The target was a bacterial protein containing a polymerase nucleotidyl transferase domain. Its binding site combined helices, strands and loops, with exposed hydrophobic side chains lying among charged ones.

Target sequence: MSKPSLTRDEAIRRLQTVEPEIRRLGVRRLALFGSVLRNEARPDSDVDVLVEFAPAEKTFDRFMALADLLEDTLEHRVEVVTTEALSPFIGPHILAEATDVLRAA

Starting binder, a 115-residue nanobody: QVQLVESGGGLVQAGGSLRLSCAASGFTVSSRATYWYRQAPGKEREWVAAIYRRDGLIEYADSVKGRFTISRDNAKNTVYLQMNSLKPEDTAVYYCYVRLGSDYWGQGTQVTVSA

Folding the sequences together gives this model.
Amino acid sequence: MSKPSLTRDEAIRRLQTVEPEIRRLGVRRLALFGSVLRNEARPDSDVDVLVEFAPAEKTFDRFMALADLLEDTLEHRVEVVTTEALSPFIGPHILAEATDVLRAA
Amino acid sequence: QVQLVESGGGLVQAGGSLRLSCAASGFTVSSRATYWYRQAPGKEREWVAAIYRRDGLIEYADSVKGRFTISRDNAKNTVYLQMNSLKPEDTAVYYCYVRLGSDYWGQGTQVTVSA
């Protein structure tokens, strides 16, 4: 029996349950994009997450801890893309697509 | 089984260039984000660059931006780090890394930049 695909609403619900932990790791904003956001995910799809760290809060350990937390919470593989990774060419498309789950305070 | 093998390190004078290779087996490099990290003696591991699944998504640490270029060749299943304008501060063991349910690290390749 195969694992069901993760829906957008379930992803949002799960991520909100761990919002304090996410913010403790220095994350200021977290958004979904990609196939999960569009409700087109397959059971083996990764969850694409756009993350903004507060200034000077992005470290190796925090990035790794965030990836672990998100994968444990969603029970799917997660690709964490930081806002610094957005190129001028593709970045606007991702920003227009992305839906905030945790808004900047 | 997942394996990452780095190569291309060496000794180079400041201002010089090196190209590191991370040859992957057991997975397709286009299917996951791949990262380069480095560790100098007595220092913590430092993230250097990332190339994500989605084309055009590439990230660099501020300390190497403009000098280093990450790329991948899907036909060779290999990720590269082109390092230009090298400085003594770039001296470190360089590792490639992928997350596939578990963490997988290469063995590392030494880069030494002399003044």
């Amino acid at each position: 029996m195969s694992k069901p695909s993760l829906t957008r609403d379930e992803a949002i619900r799960r991520l909100q349950t761990v919002e304090p932990e996410i913010r403790r790791l220095g994350v200021r904003r977290l958004a979904l994009f990609g196939s999960v956001l569009r409700n087109e995910a397959r059971p083996d799809s990764d969850v694409d997450v756009l993350v903004e760290f507060a200034p000077a809060e992005k470290t190796f350990d925090r990035f790794m801890a965030l990836a672990d937390l998100l994968e444990d919470t969603l029970e799917h593989r997660v690709e964490v893309v930081t806002t610094e990774a957005l190129s001028p060419f593709i970045g606007p498309h991702i920003l227009a697509e992305a839906t905030d789950v945790l808004r900047a305070a | 089984q997942v394996q990452l093998v780095e190569s291309g390190g060496g000794l180079v004078q400041a201002g010089g260039s090196l190209r590191l290779s991370c040859a992957a087996s057991g997975f397709t490099v286009s299917s996951r984000a791949t990262y380069w990290y480095r560790q100098a003696p007595g220092k913590e591991r430092e993230w250097v660059a990332a190339i994500y699944r989605r084309d055009g998504l590439i990230e660099y640490a501020d300390s190497v931006k403009g000098r280093f270029t990450i790329s991948r060749d899907n036909a060779k299943n290999t990720v590269y780090l082109q390092m230009n304008s090298l400085k003594p501060e770039d001296t470190a063991v360089y590792y490639c890394y992928v997350r596939l349910g578990s963490d997988y690290w290469g063995q590392g390749t030494q880069v030494t930049v002399s003044a």

Residues were numbered sequentially along each chain, not by an antibody scheme. Initially, the binder's CDR2 covered the target's acidic D46, D48 and E79 and the surface around V81, while CDR3 and the framework met the helix bearing F60 and M64. All structures and effects came from computation rather than experiment.

## Mutant 1: Y52F

The Y52F variant, modelled with the target, was seemingly a weaker binder. In CDR2, Y52 had rested against target E79, V81 and A85, whereas F52 gave no reliable pose. The hydroxyl may have suited this partly polar surface, although no hydrogen bond from it was identified.

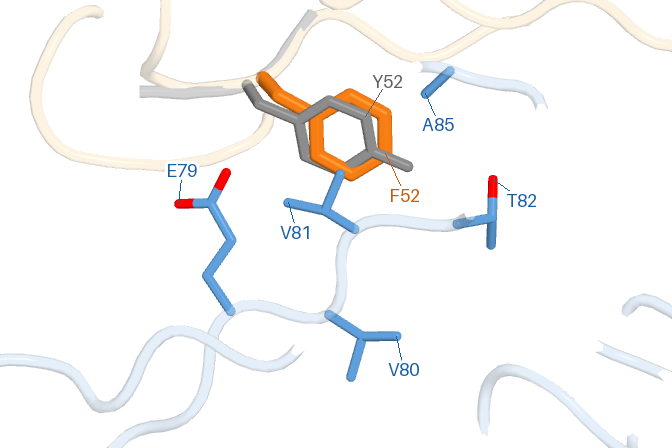
Y52F near target E79, V81 and A85, with the old side chain gray, the new one orange and target residues blue. Throughout, dashed lines are the polar contacts of just the one model drawn; the text goes by what most predictions agree on, which may be fewer bonds.

## Mutant 2: Y52H

With the running best as the baseline, Y52H left predicted affinity about level and was not retained. Histidine touched only target V81, yet fared better than phenylalanine, suggesting that a ring with a polar group mattered more than extensive packing.

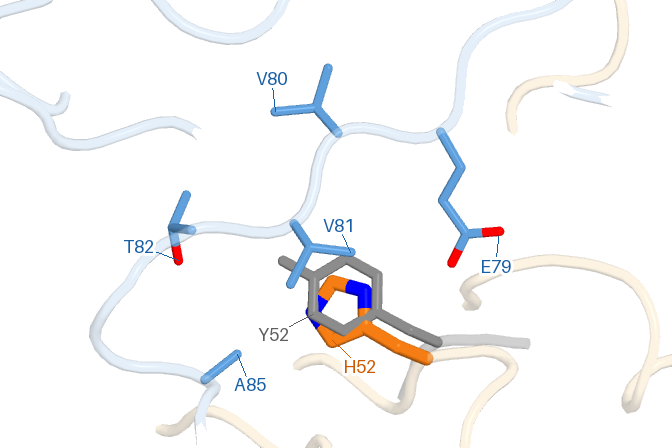
Y52H beside target E79, V81 and A85.

## Mutant 3: R32K and D55E

For the R32K/D55E variant, predicted affinity rose, making it the running best. In CDR1, K32 kept the salt bridge to target D46 and stayed near the like-charged R77, but no longer packed against it. In CDR2, E55 merely grazed target I90, as D55 had. Binder A33 gained packing and a backbone hydrogen bond with target E79. This comparison could not separate the two substitutions.

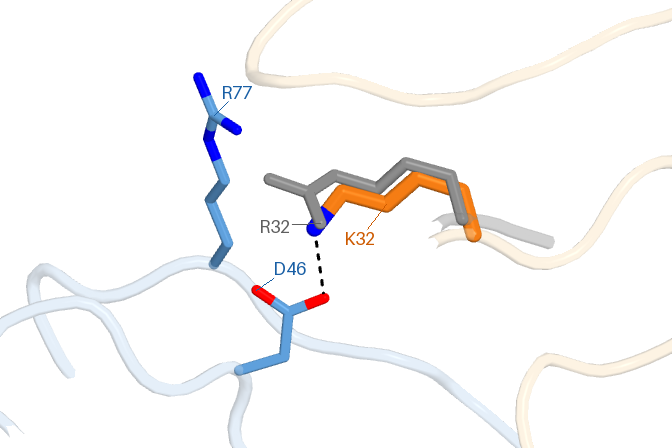
R32K beside target D46 and R77.

## Mutant 4: E55T and I58L

For predicted binding, E55T with I58L was strongly detrimental. Both CDR2 residues had been peripheral, E55 brushing target I90 and I58 brushing target E84 and A85. Such faint contacts did not explain why the mutant lacked a dependable pose.

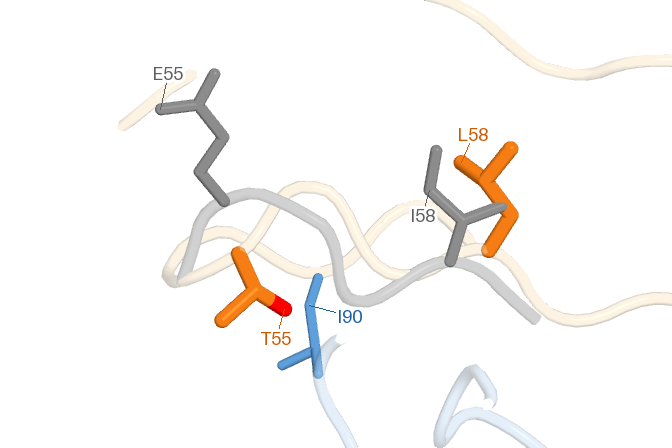
E55T and I58L, shown with target I90.

## Mutant 5: K32R

The modelled K32R variant was seemingly no different as a binder, so K32 stayed. Arginine kept the salt bridge to target D46 and restored packing on R77. Since this reversal cost nothing evident, D55E probably accounted for the earlier gain, though its slight contact offered no reason.

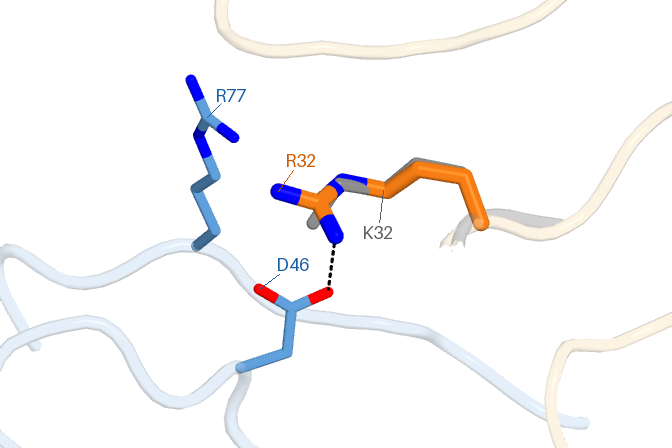
K32R beside target D46 and R77.

## Mutant 6: Y97L

Against the running best, Y97L greatly raised predicted affinity and was carried forward. This CDR3 position packed on target M64 before and after, but its surroundings changed. Binder R45 gained a salt bridge to target D61, and binder W47 gained packing on target F60. Meanwhile, binder E44 approached the like-charged D61, W105 left F60, and R99 stopped packing on target E71. The smaller leucine may have let the framework settle better against the helix.

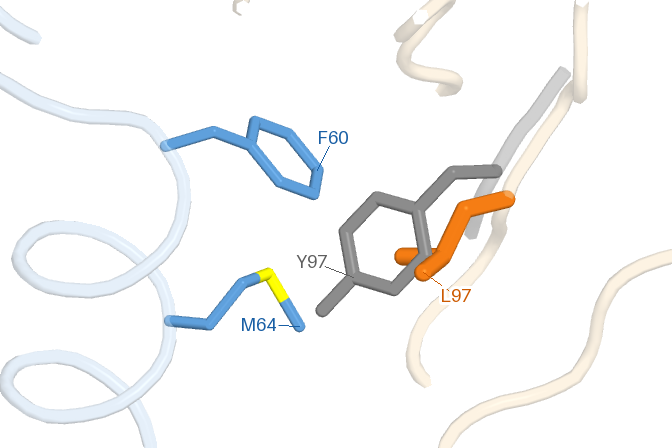
Y97L beside target F60 and M64.

## Mutant 7: R53H

For the R53H variant, predicted affinity fell sharply. In CDR2, R53 had formed salt bridges with target D46, D48 and E79. Histidine kept the backbone hydrogen bond and packing with E79 and added another hydrogen bond, but lost all these salt bridges. Binder R45 also lost its bridge to target D61, while W105 returned to F60. A short, largely neutral side chain was apparently inadequate for the acidic cluster.

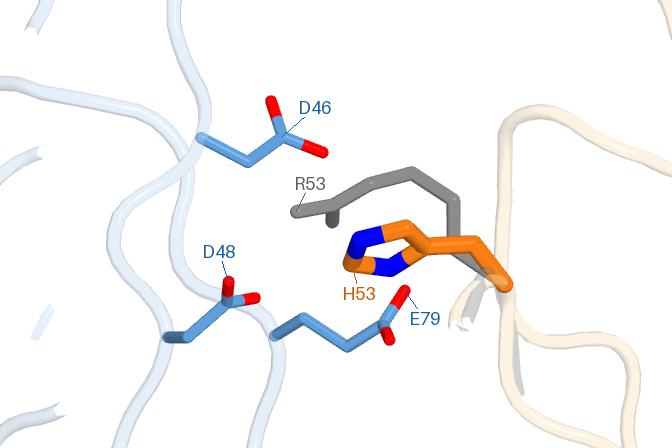
R53H beside target D46, D48 and E79.

## Mutant 8: R53L and G56Q

The R53L/G56Q pair was highly detrimental to predicted binding, and no convincing pose emerged. Leucine could not pair with the target's carboxylates, while glutamine added bulk where CDR2's G56 had skimmed target A85 and I90. Either could have contributed.

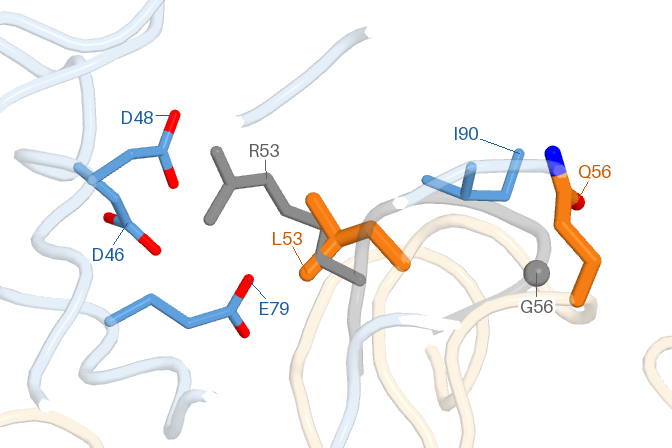
R53L and G56Q laid onto the earlier design's pose, with target D46, D48, E79 and I90.

## Mutant 9: R99Y

Modelled with the target, the R99Y variant was seemingly a much weaker binder. In CDR3, R99 had lain across target M64 and A67 and formed salt bridges with D68 and E71. Tyrosine gave no reliable pose, plausibly because it offered packing surface without the complementary charge.

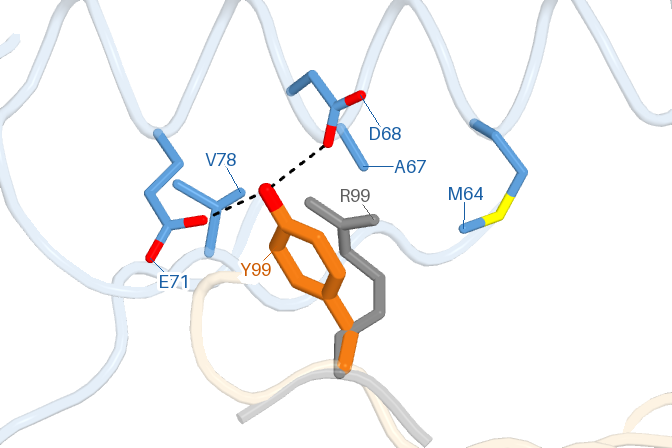
R99Y near target M64, A67, D68 and E71.

## Mutant 10: Y52T

Relative to the running best, Y52T greatly lowered predicted affinity, leaving the pose uncertain. Threonine had a hydroxyl but presumably lacked tyrosine's reach across target E79, V81 and A85. Together, the substitutions here suggested a need for both a ring and polarity.

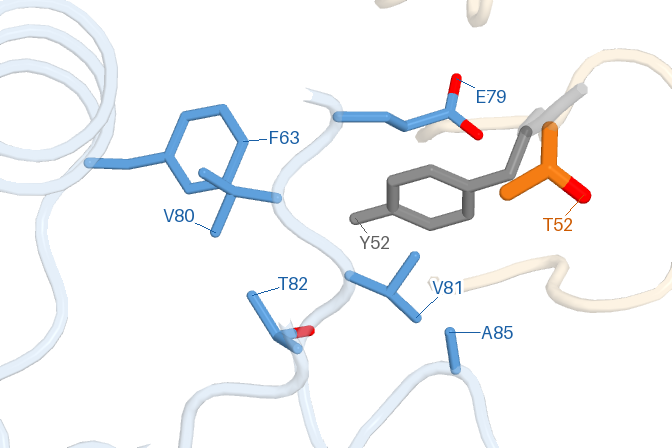
Y52T laid onto the earlier design's pose, near target E79, V81 and A85.

## Mutant 11: Y35L and R53K

For the Y35L/R53K variant, predicted affinity dropped steeply, and no trustworthy pose was found. Y35 in CDR1 had packed against target F60 and F63. Leucine removed that aromatic ring, while lysine kept the charge of R53 without its broad, multiply hydrogen-bonding guanidinium group. The loss could not be assigned to either alone.

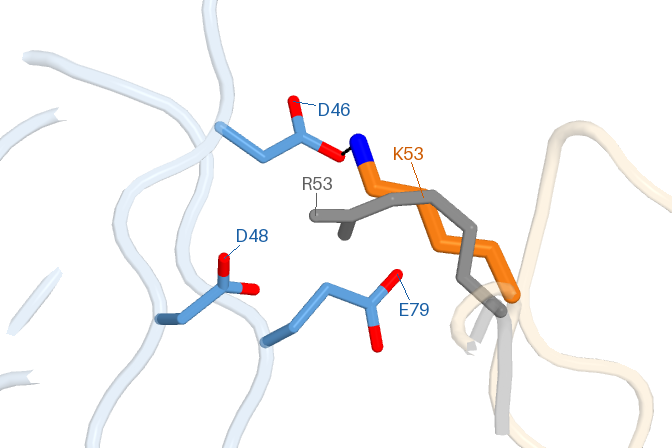
R53K beside target D46, D48 and E79.

## Mutant 12: L100Y

For predicted binding, L100Y was neutral, and it was not adopted. At this CDR3 position, leucine and tyrosine both only grazed target R77, so the larger ring apparently found nothing more to engage.

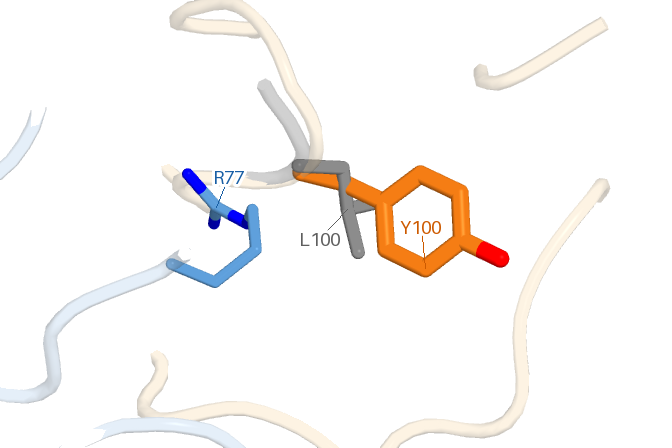
L100Y near target R77.

## Mutant 13: E59K

The E59K variant was seemingly a far weaker binder when modelled. In CDR2, E59 had formed a salt bridge with target K58, hydrogen-bonded to T82 and packed on T82, E84 and A85. Lysine yielded no dependable pose. Losing those polar bonds and facing the positive K58 probably outweighed any relief of repulsion from E84.

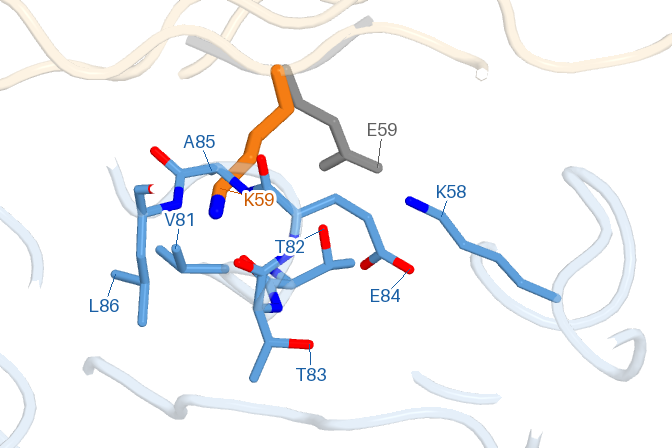
E59K laid onto the earlier design's pose, near target K58, T82, E84 and A85.

## Mutant 14: I58T and L100R

Compared with the running best, I58T with L100R lowered predicted affinity. T58 still brushed target E84 and A85, R100 made no persistent contact, and binder L57 gained packing on target L86. Repulsion between R100 and target R77 was conceivable, but the contacts did not establish a cause.

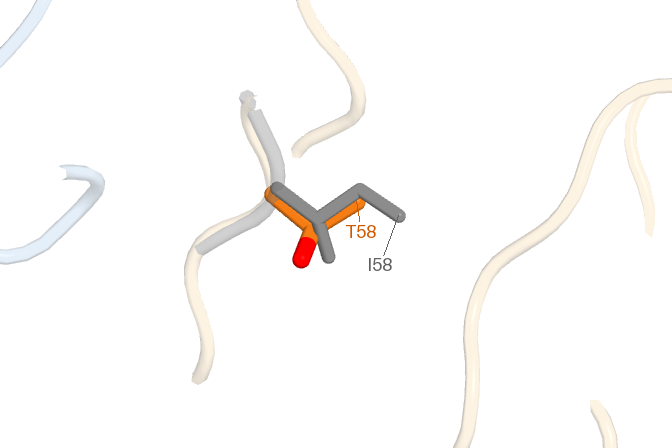
I58T, with no target residue close enough to be drawn.

## Mutant 15: K32H and R53G

For the K32H/R53G variant, predicted affinity fell greatly, with no credible pose. Both original side chains had formed salt bridges with target D46, and R53 also with D48 and E79. Removing positive charge from this acidic patch was a likely cause, though the individual shares were unknown.

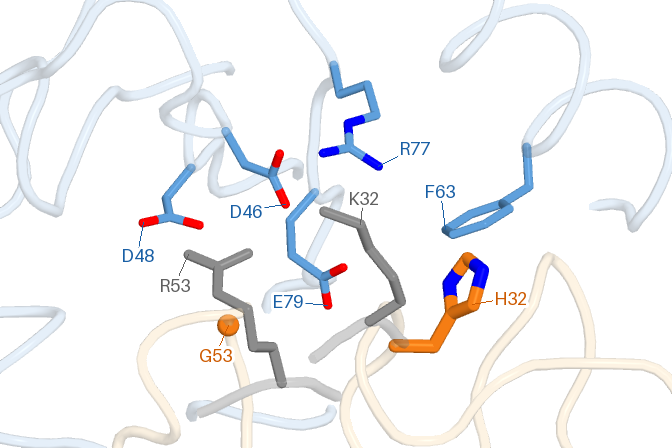
K32H and R53G near target D46, D48, R77 and E79.

## Mutant 16: K32R and L100E

For predicted binding, K32R with L100E was beneficial, and both were kept. R32 packed on target R77 but lost the salt bridge to D46, while E100 made no persistent contact. K32R alone had been neutral in an earlier background, hinting that a negative charge near R77 helped, although these contacts did not show it.

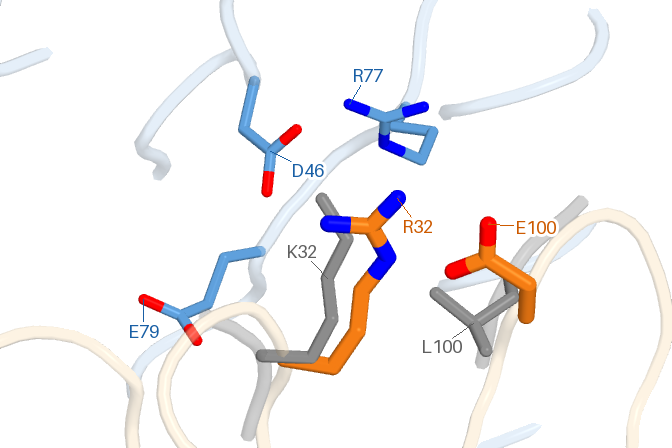
K32R and L100E near target D46, R77 and E79.

## Mutant 17: D103E

In the modelled complex, the D103E variant was seemingly a stronger binder, and it became the running best. Both acids at this CDR3 position lay near the like-charged target D68, but glutamate also packed on M64. Its extra methylene probably supplied the necessary reach.

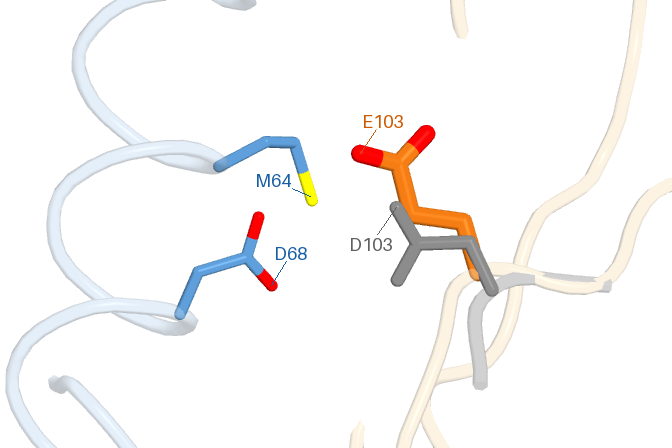
D103E beside target M64 and D68.

## Mutant 18: E55F and L57V

Against the running best, E55F with L57V reduced predicted affinity. F55 only skimmed target I90, as E55 had. In the same loop, L57 had packed on target V81, I90 and I94, whereas V57 met A85 and I90. Binder R54 gained packing on target F33. Poorer filling of the hydrophobic patch or loss of the acid at 55 could have been responsible.

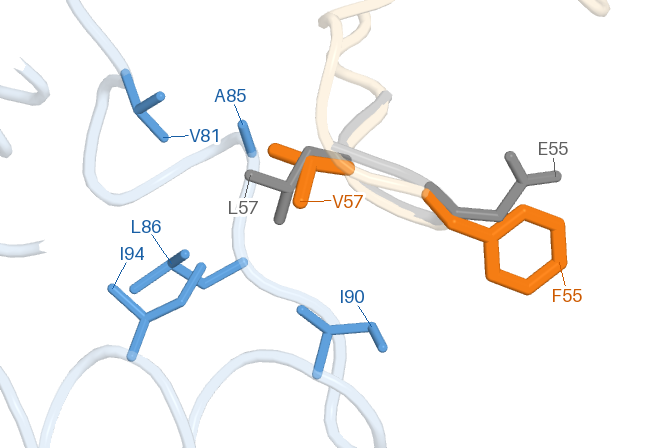
E55F and L57V near target V81, A85, I90 and I94.

## What the predictions favored

The best design was mutant 17, which carried D55E, Y97L, L100E and D103E, with position 32 restored to arginine. Its predicted binding was far better than that of the starting nanobody. Its confidently modelled interface included a salt bridge from E100 to target R77, not evident when that substitution first appeared.

Final sequence: QVQLVESGGGLVQAGGSLRLSCAASGFTVSSRATYWYRQAPGKEREWVAAIYRREGLIEYADSVKGRFTISRDNAKNTVYLQMNSLKPEDTAVYYCLVREGSEYWGQGTQVTVSA

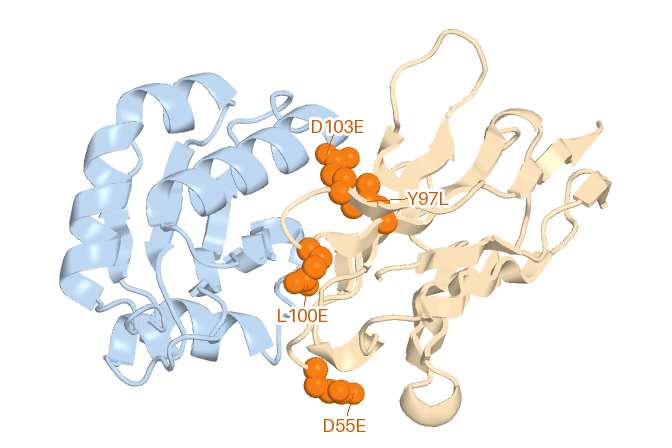
The final complex, with the target pale blue, the binder pale orange and side chains differing from the start as orange spheres.

The predictions favored matched charges around hydrophobic packing. On the binder, that meant arginine at 53 for target D46, D48 and E79, arginine at 99 for target D68 and E71, and glutamate at 59 for target K58 and T82. Binder position 52 suited a polar ring, either tyrosine or histidine. Against the target's F60 and M64, leucine was preferred to tyrosine at binder position 97, and at 103 glutamate reached M64 where aspartate did not.

Binder Y35 and L57 covered hydrophobic patches, but were changed only in pairs, so their individual importance remained uncertain. At the margins, position 32 accepted arginine or lysine, and the evidence for glutamate at 55 and 100 was more indirect. The changes to avoid, according to the predictions, were removing the charge at 53 or 99, reversing it at 59, and stripping position 52 of either its ring or its polarity.